Substitutions in a nanobody against a Clostridium HTH domain-containing protein

Target, an HTH domain-containing protein from Clostridium: MVSTNLHYADDILRENIQGLAKNYKIELNTLSKMLGVNYIWLKDFMDKKVHLNIHFFNRMHLGENYKSTDDSANAPNALWFSHVISMLYDGIDTISEDSRVKAIIDGLTMNYAMSYESIALYSSLSLNDVESFMTDTNSISFEKKYKLAVATLFLHYLLKKEPNYDFTKAEGND

Starting nanobody (numbered sequentially, like the target): EVQLVESGGGLVQAGGSLRLSCVASGISFSYFTRAWYRQPPGNERDWVATIFPKKSIYADSVKGRFTVSRDNAKNTLYLQMNSLEPEDTATYYCWDFLFDIWGQGTLVTVSS

The two are predicted to dock like this:
């Protein structure tokens, strides 16, 4: 019998999900819609009727953005699911606002080869403002940070692509 | 240039300890989700541990022996490996969830 012994990780996620309802008013049906996770599976997970599949922690199962990668089940990818739940519950209190903006900027440069000069133009800021922010986020005013955050959020929203990890090379299963 | 660089691997006797480091450069997201994986000789890459903003999870084979942690000032991820066994022999890789990037790996050999 193959062991599926990530039960302590399941309980951590169940506690976080209960906390989303209590602390952020995200009830289970809303969470299902936010994540695109099947509601029945999610309810069964909370009722301890189903568990995370350890094979999905071998990152290679991040197919159709938490859409069913299992023909017979509505289970999300466990790594993705664990990531998103942990970020929703703990991320906002752990990752500073400035770090979140830096992450968007890094994403724009890494994923789209967008220059700091282009980002500055979209933000109505100078190139030096963007460069200074990336070196020391406290080197520019809050007004400039707001402009940068709004412009980079706009670009992120407009350009974002769903993750597409290569499952054929890592998993060995089709 | 964005890179993850692992270090701290080497030869160690069974029962010994090692601390691996993974230094990130060109990105600043030490608080985001990262993981350790390992590839035993002749085998596929296996998950070891994942660190989230405030919590960590471990594969059953290493739970209680390995601890993942981070130092955000140094943009560095750590893997403390205690009570090492010959089965822990592998190349260890760090991985960043946000950008799906890997380090080049560091070899750990545990002799019996």
């Amino acid at each position: 019998m193959v062991s599926t012994n990530l039960h302590y990780a399941d309980d951590i996620l169940r506690e976080n999900i209960q906390g989303l309802a209590k602390n952020y008013k995200i009830e289970l049906n809303t969470l299902s819609k936010m994540l695109g996770v099947n509601y029945i599976w999610l309810k069964d997970f909370m009722d301890k009727k189903v568990h995370l599949n350890i094979h999905f922690f071998n990152r290679m199962h991040l197919g159709e953005n938490y859409k069913s990668t299992d023909d017979s089940a509505n289970a999300p990818n466990a790594l993705w699911f664990s990531h998103v739940i942990s970020m929703l519950y703990d991320g906002i209190d752990t990752i500073s606002e400035d770090s979140r903006v830096k992450a968007i900027i890094d994403g724009l440069t890494m994923n789209y080869a967008m220059s700091y000069e282009s980002i500055a133009l979209y933000s109505s800021l100078s190139l030096n403002d963007v460069e200074s922010f990336m070196t020391d986020t406290n080197s520019i005013s809050f007004e400039k940070k707001y402009k940068l955050a709004v412009a980079t959020l706009f670009l992120h929203y407009l350009l974002k692509k769903e993750p597409n990890y290569d499952f054929t090379k890592a998993e060995g299963n089709d | 240039e964005v890179q993850l660089v692992e270090s701290g691997g080497g030869l160690v006797q069974a029962g010994g300890s090692l601390r691996l480091s993974c230094v990130a450069s060109g990105i600043s997201f030490s608080y985001f989700t990262r993981a350790w994986y390992r590839q035993p000789p002749g085998n596929e890459r296996d998950w070891v541990a994942t660190i989230f903003p405030k919590k960590s999870i471990y594969a059953d084979s290493v739970k209680g022996r390995f601890t993942v942690s981070r130092d955000n000032a140094k943009n560095t991820l750590y893997l403390q490996m205690n009570s090492l066994e010959p089965e822990d022999t592998a190349t260890y890789y760090c991985w960043d969830f946000l950008f799906d990037i890997w380090g080049q790996g560091t070899l750990v050999t545990v002799s019996s």

Every structure and every effect on binding described here came from computational prediction rather than a laboratory test.

Trial 1 introduced Y31F+T33A+P53K into the starting design, and the verdict was greatly reduced predicted binding. The variant could not be placed reliably on the target. Originally, binder Y31 lay against target I95, T33 hydrogen-bonded to target H83, and P53 nestled among target M87, D90, G91 and T94. Losing the hydroxyl at 33 or crowding the proline's site could each have contributed.

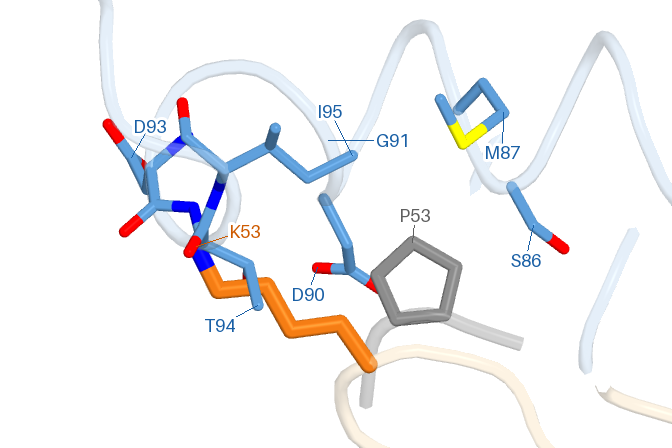
P53K, laid onto the earlier pose, near target M87, D90, G91 and T94, with the old side chain gray, the new one orange and target residues blue. Throughout, dashed lines are the polar contacts of just the one model drawn; some don't hold up in repeat predictions, and the text doesn't count them.

Trial 2 made K55F, and the predicted outcome was a gain of affinity. In CDR2, the lysine had touched target I12, hydrogen-bonded to N16 and formed a salt bridge with D90. Phenylalanine gave up the polar interactions and packed against target I12 and S86. Covering this helical surface with a ring apparently outweighed the charge pair. This variant became the current lead.

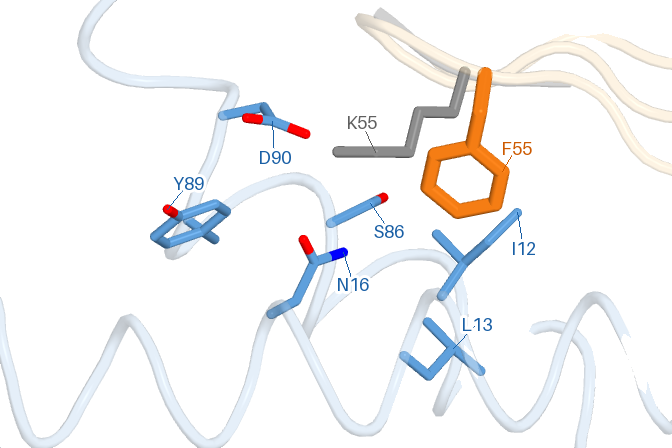
K55F with target I12, N16, S86 and D90.

For trial 3, F32Y, the model indicated essentially unaltered binding. The CDR1 phenylalanine had rested on target M87 and A103, whereas tyrosine rested on I95. One nonpolar contact area seemed to replace another, and the substitution was not kept.

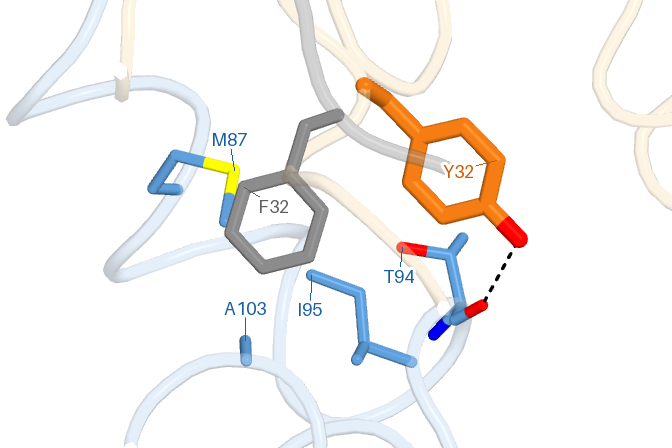
F32Y with target M87, I95 and A103.

Trial 4, F32L+S56T+F99L, was classed as affinity-neutral in the prediction. Binder L32 retained target M87 but lost A103, and T56, like the serine, only grazed target Y8. In CDR3, L99 gave up the phenylalanine's packing on target D106, G107 and M110. Binder I27 newly reached M110, which may have compensated. The current lead stood.

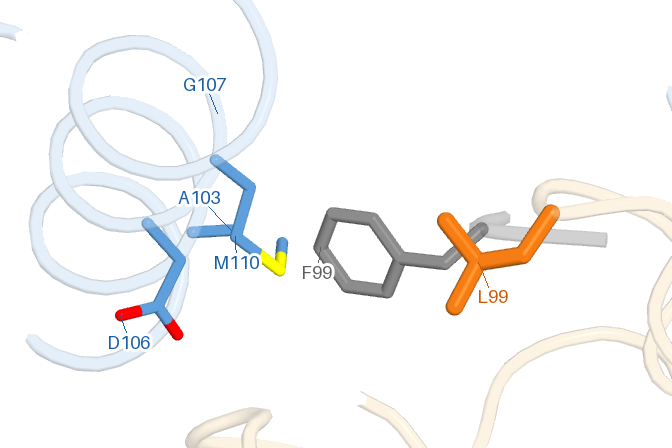
F99L with target D106, G107 and M110.

The verdict on trial 5, F32I+F97D+F99Y, was much weaker predicted binding. Binder F97 had packed against target L79, W80 and H83, but aspartate scarcely reached H83. Binder I32 lost target M87 and A103, and Y99 held only M110. A short, charged side chain seemed a poor match for the largely hydrophobic patch facing position 97, though its effect was not isolated.

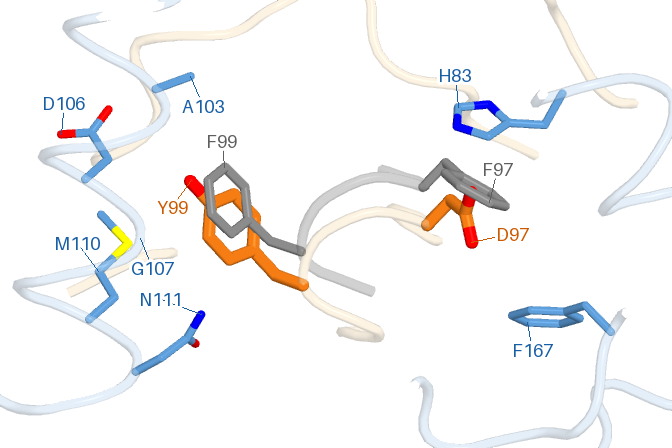
F97D and F99Y with target H83, D106, G107 and M110.

Trial 6 combined S28A+Y31G+F97W, with a predicted gain of affinity. Binder W97 kept target L79, W80 and H83, reached F167 as well, and hydrogen-bonded to H83. Binder A28 stayed on target K102 without the serine's hydrogen bonds to D106, and G31 gave up most contact with target I95. The larger indole ring, with its NH donor, was a plausible but unproven source of the gain. All three substitutions entered the current lead.

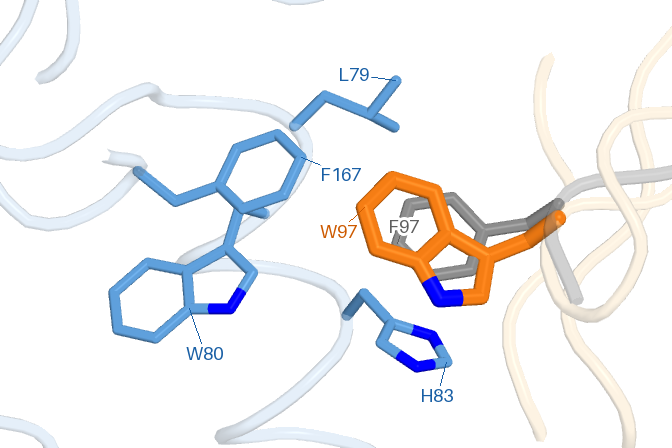
F97W with target L79, W80, H83 and F167.

For trial 7, G31S+Y58R+F99V, the model indicated impaired binding. Binder S31 gained a hydrogen bond to the target T94 backbone, but P53 lost its packing on target D90 and T94. Binder R58 lacked the backbone hydrogen bond that Y58 had made to target Y8, and V99 no longer covered target G107. These losses appeared to outweigh the new bond, and the variant was dropped.

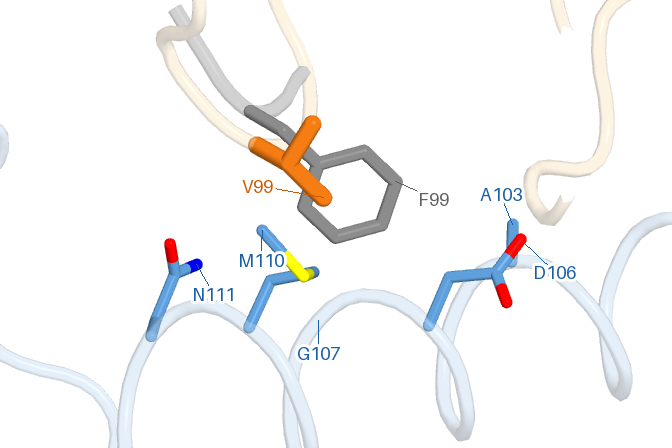
F99V with target D106, G107 and M110.

Trial 8, F29Q, was classed as reducing predicted affinity. In the current lead, binder F29 had no stable contact, whereas glutamine packed on target A103. Elsewhere, binder I57 gained target I54, F52 lost target L79, and binder E44 came close to the like-charged target E64. That repulsion may have mattered, but the local contacts did not explain the decline.

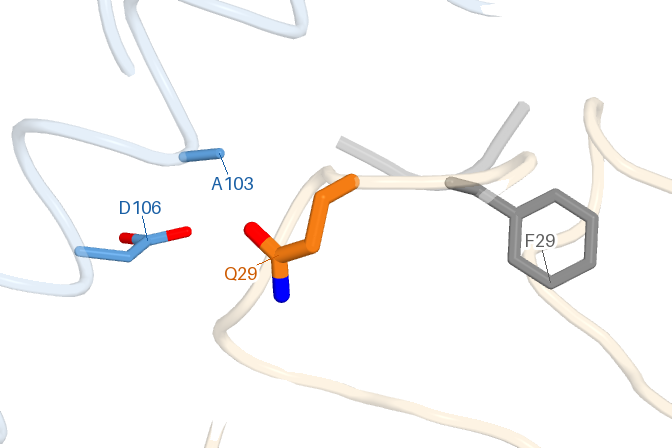
F29Q with target A103 and D106.

The verdict on trial 9, P53H, was sharply reduced predicted binding. Proline had fitted against target S86, M87, D90, G91 and T94. Histidine hydrogen-bonded to T94 but otherwise kept only D90, and the nearby binder rings F52 and F55 both lost target S86. The compact, rigid proline probably let CDR2 sit close to the helix in a way that a bulkier residue could not.

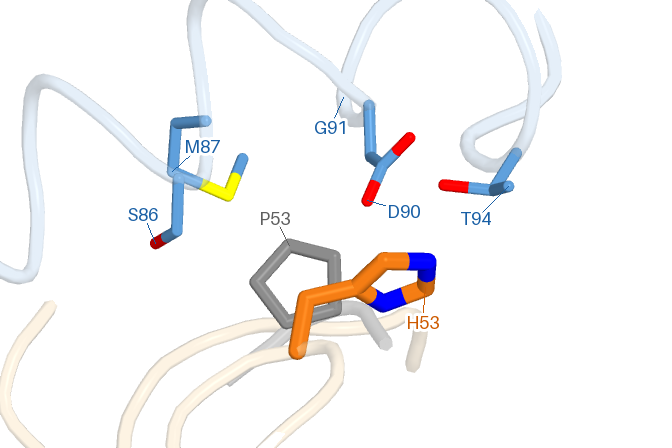
P53H with target S86, M87, D90, G91 and T94.

Trial 10 made S30G+F55L+D100N, and the predicted outcome was a loss of affinity. Binder L55 held target I12 but not S86. Neutral N100 lost the aspartate's salt bridge to target R59, while position 30 stayed at the fringe near target I95. Either the smaller side chain at 55 or the missing charge could have been responsible.

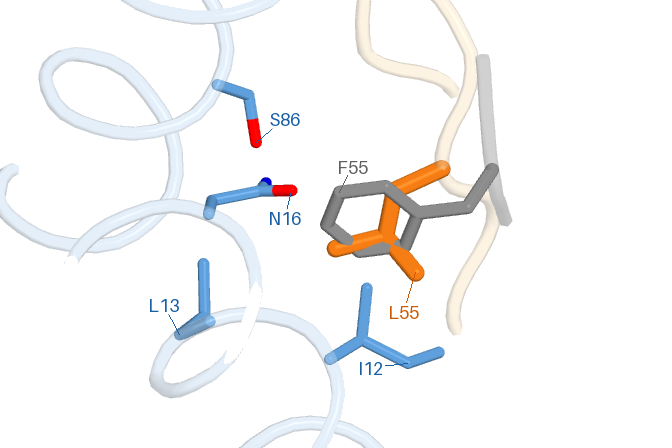
F55L with target I12 and S86.

For trial 11, F52M+P53K+F99M, the model indicated severely impaired binding. No dependable pose emerged. The substitutions removed the binder ring lying on target L79, S82, H83 and S86, the proline beside it, and the ring over target G107. P53K had also been present when trial 1 lost its pose, making it a suspect, although it was never tried alone.

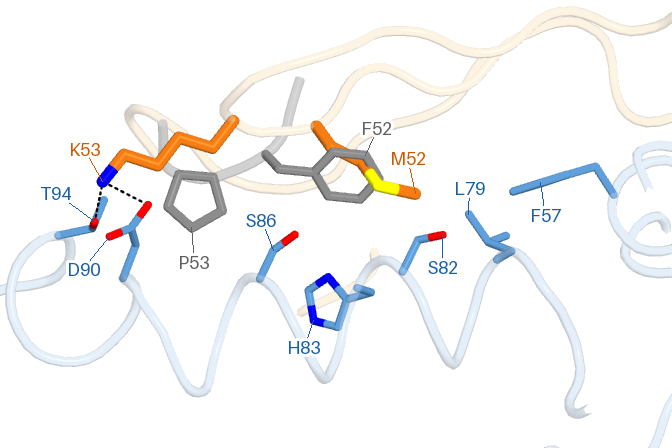
F52M and P53K with target S82, H83, S86, D90 and T94.

Trial 12, G31I+F32W+F99Y, was classed as strongly reducing predicted affinity. Binder I31 gained packing on target T94 and I95, while W32 kept M87 and I95 but lost A103. Binder Y99 hydrogen-bonded to target D106 but left G107. Added bulk in CDR1 may have disturbed the fit, but these modest contact changes did not account for so large a drop.

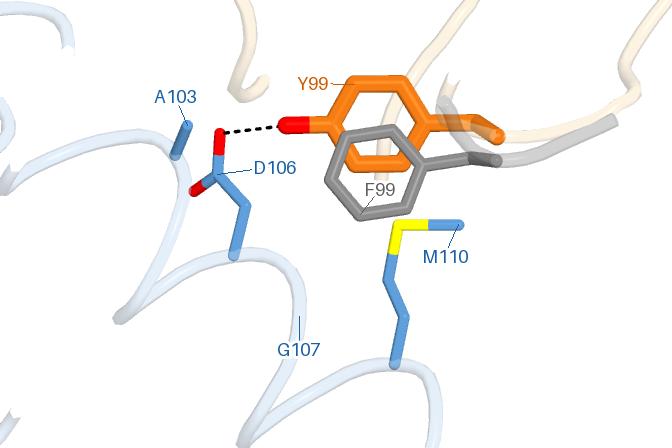
F99Y with target D106, G107 and M110.

The verdict on trial 13, K54N+F55I+A59N, was far weaker predicted binding. Binder N54 stayed on target D90 and added a hydrogen bond to N16, while N59 only brushed target N58. Binder I55 kept target I12 but lost S86, as did F52, and P53 slipped off target D90 and T94. This suggested that CDR2 as a whole had loosened from the helix.

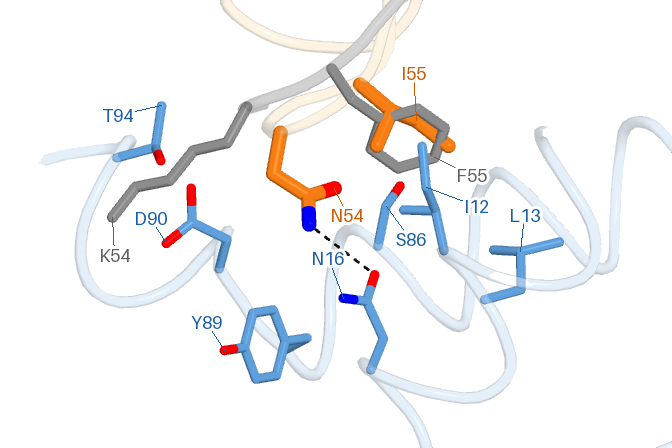
K54N and F55I with target I12, N16, S86 and D90.

Trial 14 combined F29Q+S56T+L98N, with a predicted gain of affinity. Binder Q29 again packed on target A103, T56 still only grazed target Y8, and N98 lost the leucine's marginal contact with A103. Because F29Q alone had been unfavorable, the gain evidently depended on one or both accompanying substitutions, for reasons the contacts did not reveal. All three were carried into the current lead.

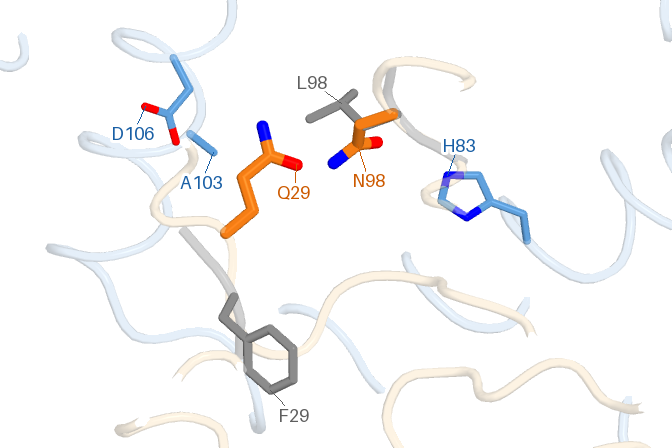
F29Q and L98N with target H83, A103 and D106, the old binder laid onto the new pose.

For trial 15, W97Y, the model indicated about the same binding. Tyrosine kept target L79 and H83 but lost W80, F167 and the hydrogen bond to H83. An aromatic ring on the core of the patch therefore seemed sufficient here, which cautioned against crediting trial 6 to the tryptophan's extra contacts. The current lead kept W97.

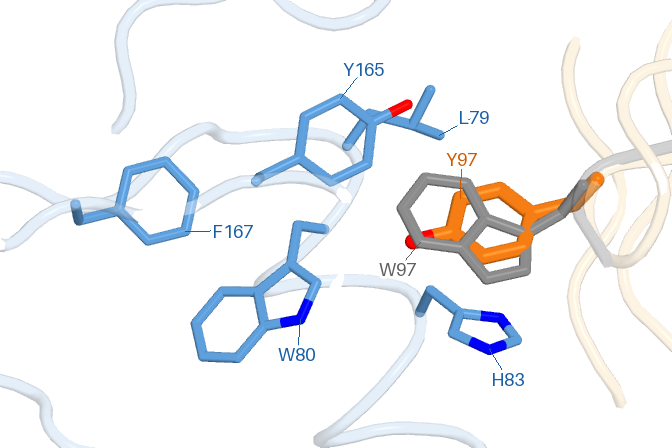
W97Y with target L79, W80, H83 and F167.

Trial 16, F32Y+A59V+F99Y, was classed as reducing predicted affinity. Binder Y32 lost target A103, Y99 kept M110 without D106 or G107, and position 59 still made no lasting contact. Binder framework residues Y37 and R45 also lost target M60. F32Y had been neutral in an earlier background, so suspicion fell more on the other two substitutions.

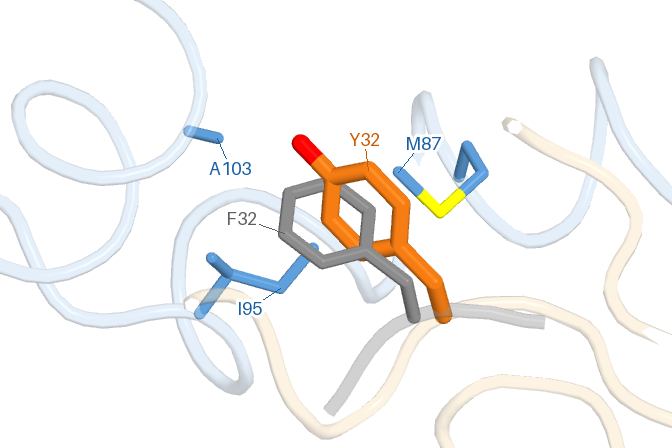
F32Y with target M87, I95 and A103.

The verdict on trial 17, T33Q, was greatly reduced predicted binding. Like threonine, glutamine packed on and hydrogen-bonded to target H83. However, binder Y37 shifted its hydrogen bond from the backbone of target R59 to that of F57 and lost its packing on R59. Target M60 lost binder R45 and gained W95. The longer side chain may have kept its own bond at the cost of displacing the framework.

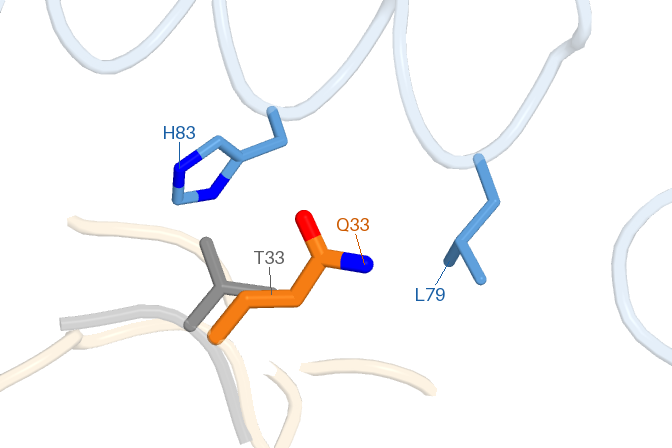
T33Q with target L79 and H83.

The best design came from trial 14. It carried S28A+F29Q+Y31G+K55F+S56T+F97W+L98N and was predicted to bind far better than the start, with a confidently modelled interface.

Final nanobody: EVQLVESGGGLVQAGGSLRLSCVASGIAQSGFTRAWYRQPPGNERDWVATIFPKFTIYADSVKGRFTVSRDNAKNTLYLQMNSLEPEDTATYYCWDWNFDIWGQGTLVTVSS

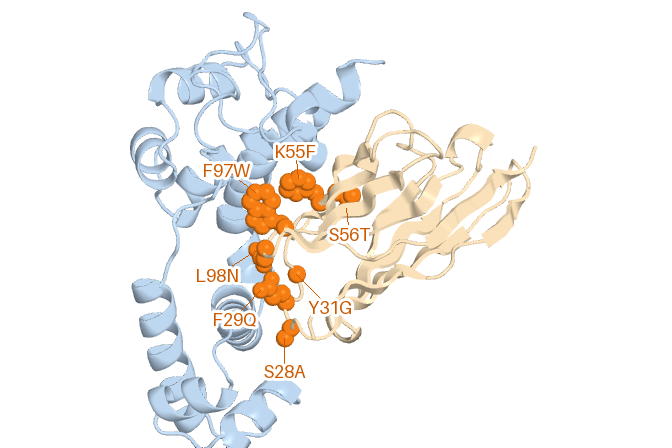
The final complex, with the target pale blue, the binder pale orange and side chains that differ from the start as orange spheres.

Overall, the predictions favored a binder fitted closely along the target helix running from L79 to T94. On the binder, that meant a short hydrogen-bonding threonine at 33 facing target H83, a compact proline at 53 against target M87 and D90, and an aromatic residue at 97 over target L79 and H83. Binder F55, on target I12 and S86, did better than lysine, and variants with leucine or isoleucine there fared worse, though alongside other changes.

Around this core, the favored design kept F52 on the same helix, F32 on target M87, I95 and A103, F99 on target D106, G107 and M110, and D100 paired with target R59. Binder framework residues Y37, R45 and W47 covered target F57 to M60. Evidence for these was less direct, and positions 32 and 99 both accepted leucine in one neutral variant.

The predictions argued against longer side chains at binder positions 33 and 53 and, less firmly, against aspartate at 97, tyrosine at 99 or added bulk in CDR1. They gave little reason to trade close packing for a new hydrogen bond, and F29Q was favored only in combination.